Side-chain swaps in a minibinder for an anti-sigma factor antagonist

The target is a bacterial anti-sigma factor antagonist, with this sequence: MNLHYSDLGNNIRLIKLEGTLDIMGVNEVETQFAGYCSGEKPLVLVDLSSVDFMASIGIRLLTTNAKSIATRGGRMALLNPSPDVKDVLEMTGIPSIIPMYENLESAQAVLMA

The starting design is a helical minibinder of 63 residues: SPRETYAALFAALPDAMRADFPSEDPEAAARVDRLFDIIEEYGRENGLEGEDLQKIARERRRQ

Predicted structure:
Amino acid sequence: MNLHYSDLGNNIRLIKLEGTLDIMGVNEVETQFAGYCSGEKPLVLVDLSSVDFMASIGIRLLTTNAKSIATRGGRMALLNPSPDVKDVLEMTGIPSIIPMYENLESAQAVLMA
Amino acid sequence: SPRETYAALFAALPDAMRADFPSEDPEAAARVDRLFDIIEEYGRENGLEGEDLQKIARERRRQ
Repeated sequence: MNLHYSDLGNNIRLIKLEGTLDIMGVNEVETQFAGYCSGEKPLVLVDLSSVDFMASIGIRLLTTNAKSIATRGGRMALLNPSPDVKDVLEMTGIPSIIPMYENLESAQAVLMA
Repeated sequence: SPRETYAALFAALPDAMRADFPSEDPEAAARVDRLFDIIEEYGRENGLEGEDLQKIARERRRQ
């Protein structure tokens, strides 16, 4: 599991996750992920296009940090989950609390609004 | 069956997360944490993990 960070401008943080979000994968990135989700009013876009596998602990990583972001006045959005990962996210109710987008332009527009 | 029970535990998550998000109510937060703990313990005890979660989600998409 790898985490890549980019500054997209307009205070938007792009976090790209690559690999498997299981117990080991989450343990490898969770501290770094939380660090990028910190601060006042963070705007965080999580690119899931290279995530091939998501366990319940991966869902927990997203929801824990999305709530933390929201309580500090920020927003999280998800980008490009694969079909299998999208099915998992939809089954567990994630779209009702963290918006999902299929392209970067749409995600940035919502985060900037 | 253990597989059906595992899937049913996830069915409780949307309402619990919606009640917690973005809430400052500690009882709502604890309820979400407890559900995740139960799901993870049940999966561990029955040999059901992320691959099984993905299979269940895929099967539900086809139904």

The site is mostly helical. It includes the target's hydrophobic F53, I59, V88, M91 and I97, its basic R60 and K67, and its acidic D84 and D87. All structures and binding outcomes here are computed, not measured. Each variant is built on the current lead, initially the starting design, and compared with it. Residues belong to the binder unless marked as the target's.

1. Problem: Predicted gain, loss or no change from D20F+F21V+L53F+Q54M? Solution: Loss. In helix 1, F20 gives up the salt bridge to target K67, and V21 loses the ring's contacts with target A66, K67 and I97. In helix 3, F53 and M54 both touch target V88 and find new neighbours, which apparently does not compensate.

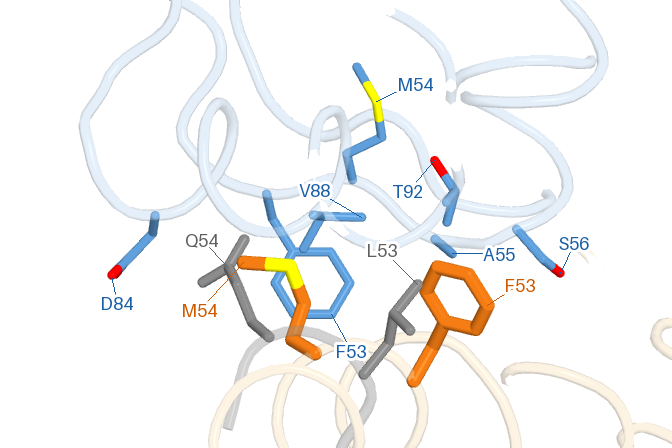
L53F and Q54M near target F53, A55 and V88, with old side chains gray, new ones orange and target residues blue. The close-ups each come from a single predicted structure, whose polar contacts are dashed; the text goes by what most predictions agree on, which may be fewer bonds.

2. Problem: Is the predicted effect of D33Y+L53F on affinity positive, negative or null? Solution: Negative. In helix 2, Y33 only grazes target R60, where aspartate made a salt bridge and a backbone hydrogen bond. F53 keeps leucine's partners and adds target M54, so the lost polar pairing is a plausible cause.

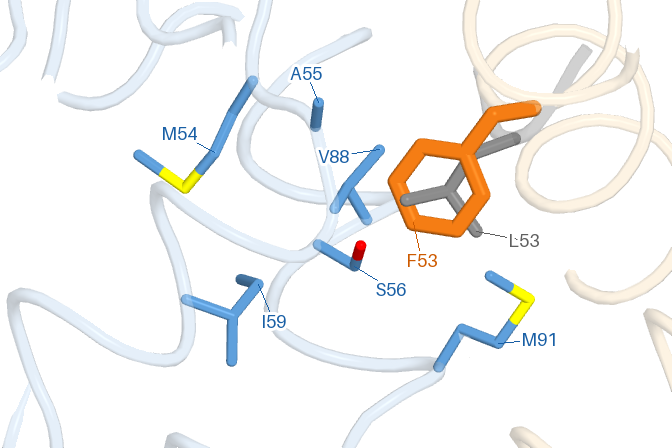
L53F beside target M54, A55, V88 and M91.

3. Problem: I need a binder at least as good as the current lead. Is R18F+A29F+L53V+I56L predicted to clear that bar? Solution: No, it falls short. F18 in helix 1 cannot keep the hydrogen bond to target S96, though F29 in helix 2 settles against target K67. In helix 3, L56 still meets target M91, but the shorter V53 loses target A55 and M91, perhaps underfilling that patch.

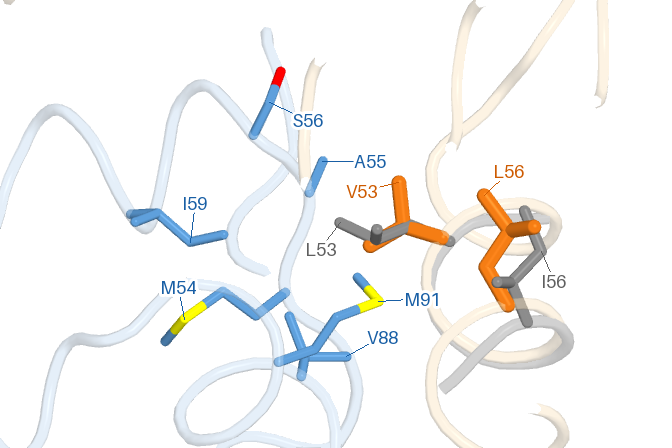
L53V and I56L near target A55, V88 and M91.

4. Problem: Does the model give a gain, a loss or no change for D20Q+G50M? Solution: A loss. Neutral Q20 has a backbone hydrogen bond with target K67 but no salt bridge. M50 in helix 3 reaches target A55, S56 and V88, while L53 loses target A55 and V88, suggesting that methionine crowds it out.

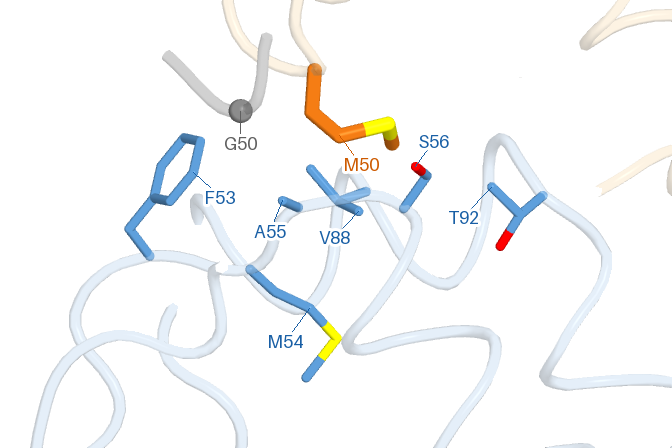
G50M beside target A55, S56 and V88.

5. Problem: Is the computed effect of P14A+D33S on affinity positive, negative or null? Solution: Positive, and this becomes the current lead. A14 touches target T92 and G93 more lightly than proline did, but may suit helix 1 better. S33 replaces the salt bridge to target R60 with a hydrogen bond and keeps the backbone one. Neither swap can be credited alone.

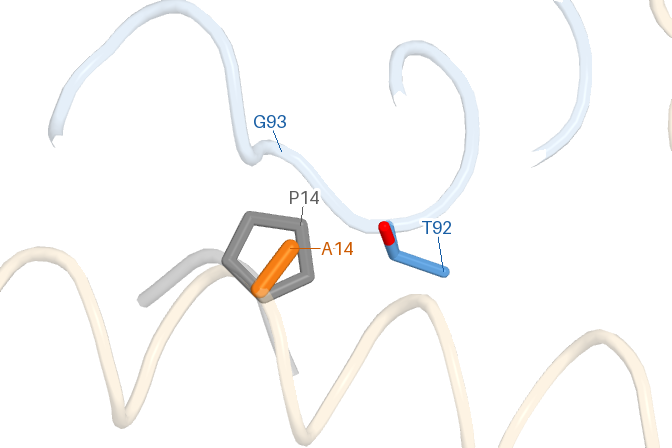
P14A beside target T92 and G93.

6. Problem: Is F10R+Q54R expected to be at least as good as the current lead? Solution: No, it falls short. In helix 1, F10 lay against target S56, M91 and T92, whereas R10 only brushes the area. R54 trades contact with target F53 and V88 for a salt bridge to target D84. Charge seems a poor substitute for this packing.

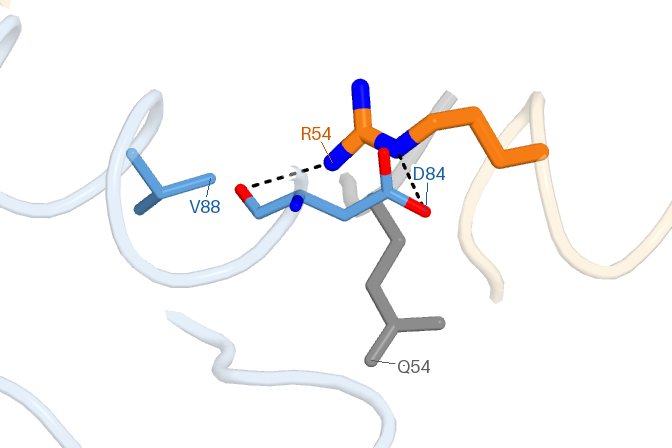
Q54R near target D84 and V88, with the old binder laid onto the new pose.

7. Problem: Predicted gain, loss or no change from M17L+P22R+E24D+I56L? Solution: Gain, and all four swaps carry forward. L17 in helix 1 keeps methionine's partners, target T63 and I97, and position 56 still just grazes target M91. Positions 22 and 24, at the end of helix 1 and in the next loop, have no lasting contact before or after. L53 now meets target M91 and D20 rests against target K67, hinting at a closer overall fit.

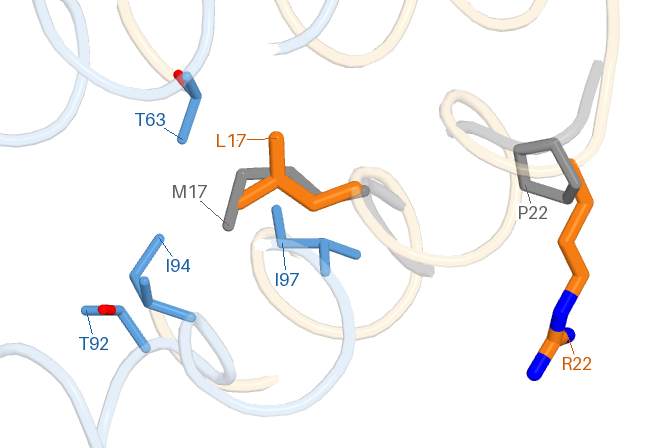
M17L and P22R, with target T63, T92, I94 and I97.

8. Problem: Is the modelled effect of L53N+L56F on affinity positive, negative or null? Solution: Negative. Polar N53 only skims target A55, V88 and M91, which leucine covered. F56 makes firmer contact with target M91, but binder R60 loses its own. Asparagine probably suits this greasy patch poorly.

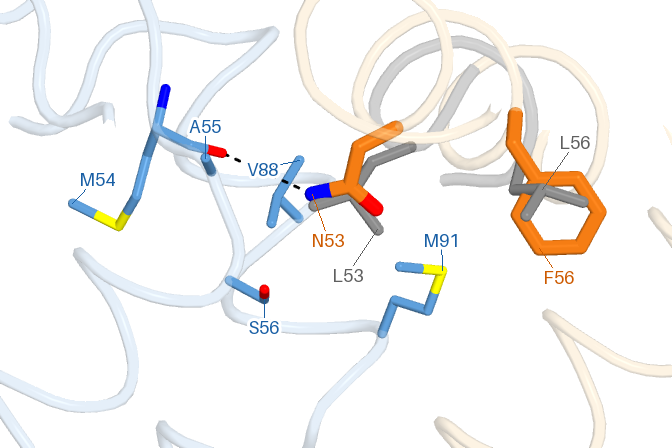
L53N and L56F near target A55, V88 and M91.

9. Problem: The bar is the current lead. Is A14F+L17M+S33D+E49L predicted to clear it? Solution: No, it falls far short. F14 adds target M91 just as F10 loses it, so the rings may compete. M17 keeps target T63 but loses target I97. D33 restores the salt bridge to target R60, and loop position 49 stays clear of the target.

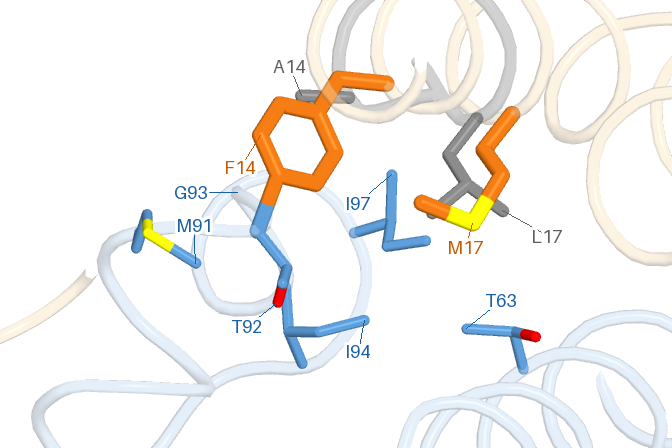
L17M and A14F near target T63, M91, T92 and I97.

10. Problem: Computed gain, loss or no change from E51G+Q54E? Solution: Loss. Position 51 only brushes target F53 either way, though glycine may loosen helix 3. E54 adds contact with target V88 but puts a negative charge beside target D84, a likely repulsion.

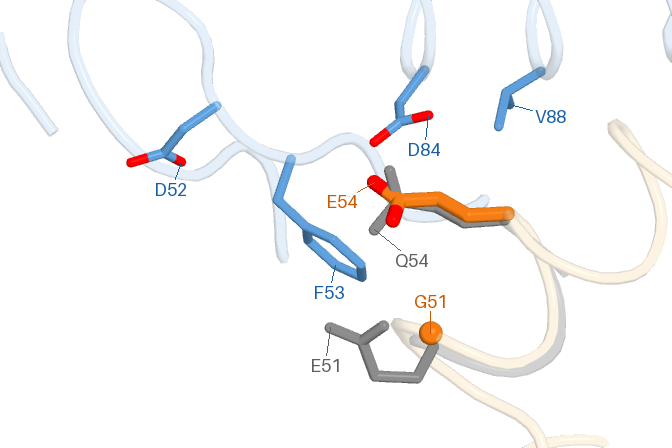
Q54E and E51G near target F53, D84 and V88.

11. Problem: Is the predicted effect of A11D+E49D on affinity positive, negative or null? Solution: Strongly positive, giving a new current lead. Neither position 11 in helix 1 nor loop position 49 holds a contact with the target, before or after. Q54 exchanges its contact with target F53 for a hydrogen bond to the backbone of target D84, and E51 now meets target F53. These shifts do not readily explain so large an effect.

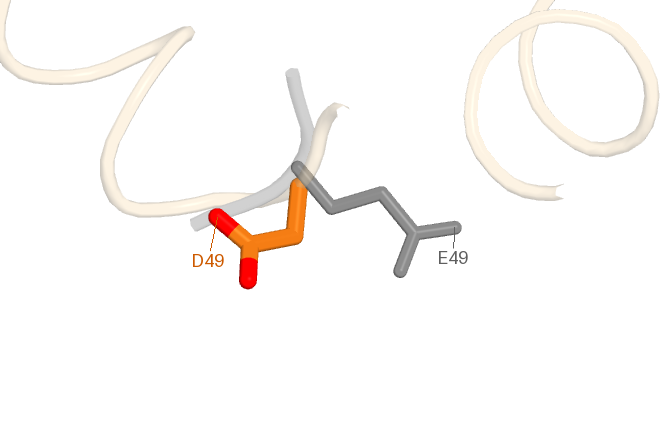
E49D, with no target residue close enough to be drawn.

12. Problem: Is F21W+R60V expected to match or surpass the current lead? Solution: No, it falls far short. W21 keeps target A66, K67 and I97 and adds target A70, while V60 in helix 3 meets target M91 as arginine did. However, F10 loses target S56 and A14 loses target T92, so the larger ring may displace helix 1.

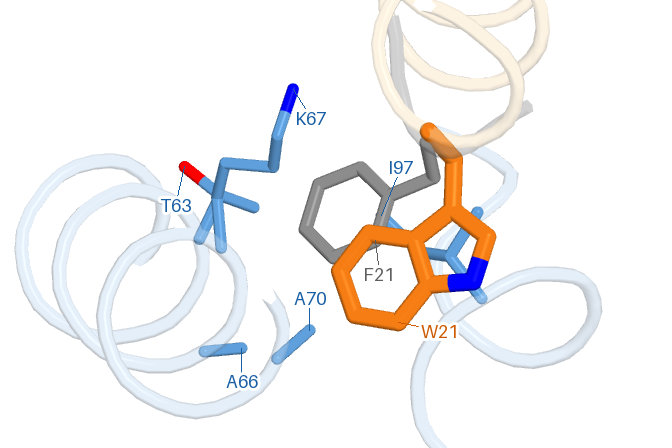
F21W beside target A66, K67, A70 and I97.

13. Problem: Predicted gain, loss or no change from L17S+I39L? Solution: Loss. Small, polar S17 scarcely reaches target T63 and I97, probably leaving a gap that leucine filled. L39 in helix 2 gives up only a faint touch on target S56.

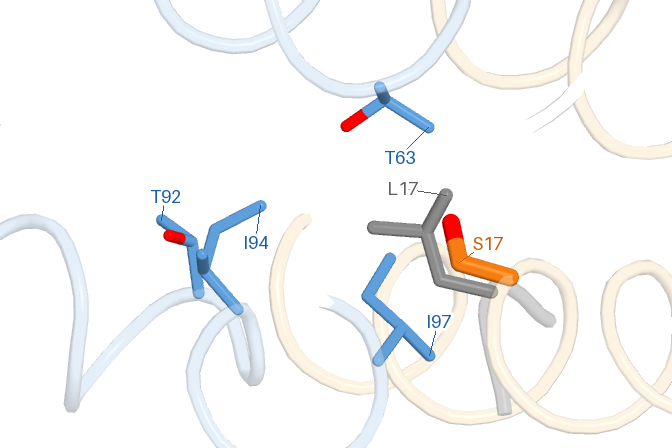
L17S near target T63 and I97.

14. Problem: Is the computed effect of F10L+Q54F on affinity positive, negative or null? Solution: Strongly negative. L10 only grazes target M91 and T92, where the ring sat firmly against target S56 and T92. F54 spreads across target F53, M54, D84 and V88, but its ring cannot hydrogen bond to the backbone of target D84. Either loss could matter.

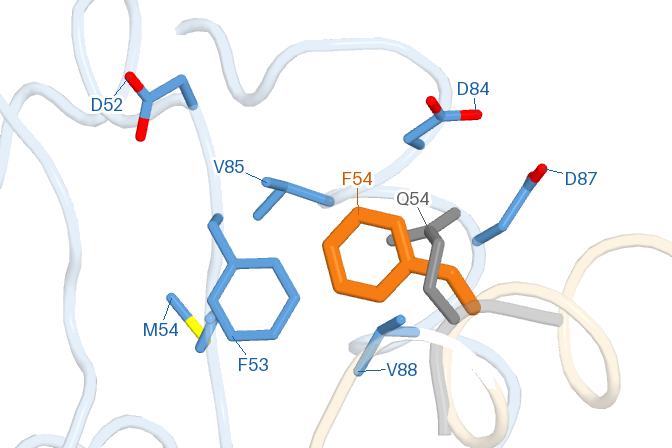
Q54F among target F53, M54, D84 and V88.

15. Problem: I want nothing weaker than the current lead. Is L17M+Q54S predicted to qualify? Solution: No, it falls far short. M17 retains target T63 and I97, though A14 loses target T92. S54 seems too short for glutamine's hydrogen bond to the backbone of target D84, and only brushes that residue.

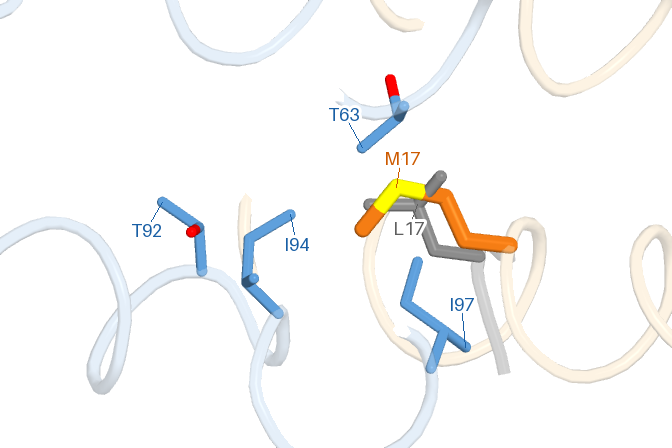
L17M near target T63, T92 and I97.

16. Problem: Modelled gain, loss or no change from E40I+L56V? Solution: A large loss. I40 in helix 2 exchanges a salt bridge to target R60 for contact with target I57. The shorter V56 hardly reaches target M91, which leucine now contacts firmly, and Q54 loses its hydrogen bond. Both ionic pairing and packing appear to suffer.

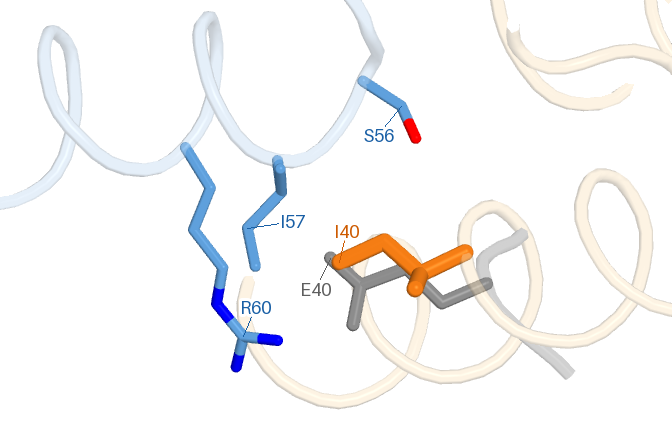
E40I near target S56, I57 and R60.

17. Problem: Is the predicted effect of R18N+D37G+E40R+L53S on affinity positive, negative or null? Solution: Strongly negative. N18 hydrogen bonds to target S96, where arginine rested. But G37 and R40 remove both helix 2 salt bridges to target R60, with R40 meeting target I23 instead. S53 also gives up leucine's grip on target A55, V88 and M91. Losing both anchors probably explains the drop.

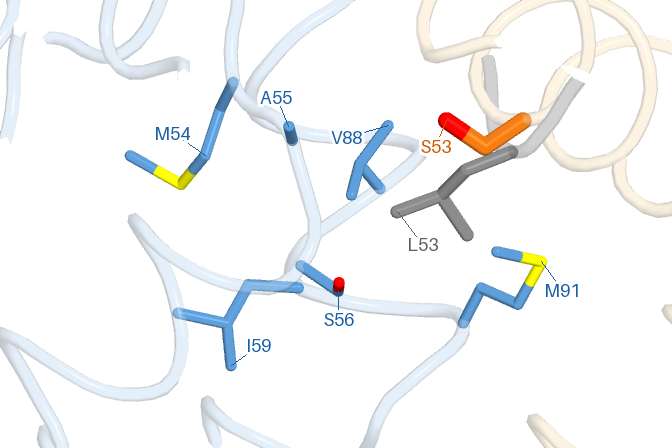
L53S near target A55, V88 and M91.

18. Problem: With the current lead as the bar, is F21Y+S33D expected to clear it? Solution: No, it falls short. Y21 keeps target I97 but loses target A66 and K67, perhaps because the hydroxyl shifts the ring. D33 turns serine's hydrogen bond to target R60 into a salt bridge, with no net benefit to the variant.

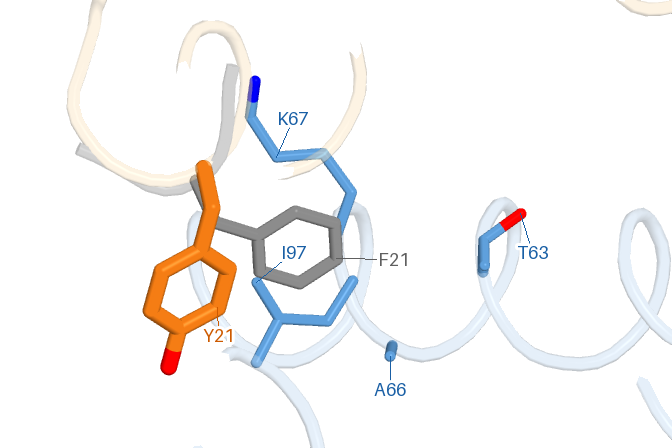
F21Y near target A66, K67 and I97.

The best design overall is variant 11, which carries A11D+P14A+M17L+P22R+E24D+D33S+E49D+I56L. It is predicted to bind far better than the start, with a confidently modelled interface.

Its sequence is: SPRETYAALFDALADALRADFRSDDPEAAARVSRLFDIIEEYGRENGLDGEDLQKLARERRRQ

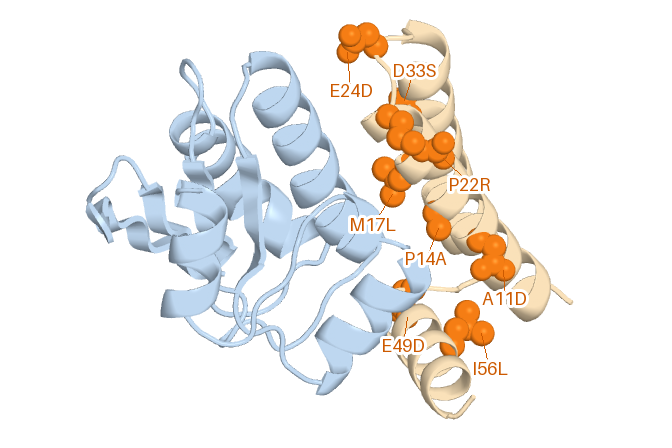
The whole final complex, with the target pale blue, the binder pale orange and side chains that differ from the start as orange spheres.

What does this target want? Because the swaps come in groups, each preference is an inference. In helix 1, the predictions favor phenylalanine at 10 against target S56 and T92, small alanine at 14, leucine at 17 against target T63 and I97, and aspartate at 20 and phenylalanine at 21 beside target K67. In helix 2, they favor D37 and E40 paired with target R60, with serine at 33.

In helix 3, they favor leucines at 53 and 56 over the patch around target V88 and M91, and glutamine at 54 to reach the backbone of target D84. The salt bridges from R58 and R61 to target D84 and D87 are present in the best design but untested, as is the packing of F36 and A57. Aspartates at 11 and 49 are favored as a pair, despite lacking direct contact.

The predictions argue against polar side chains at 10, 17 or 53, added bulk at 14, 21, 50 or 53, an acid at 54, and giving up the acids at 20, 37 or 40 for extra hydrophobic contact.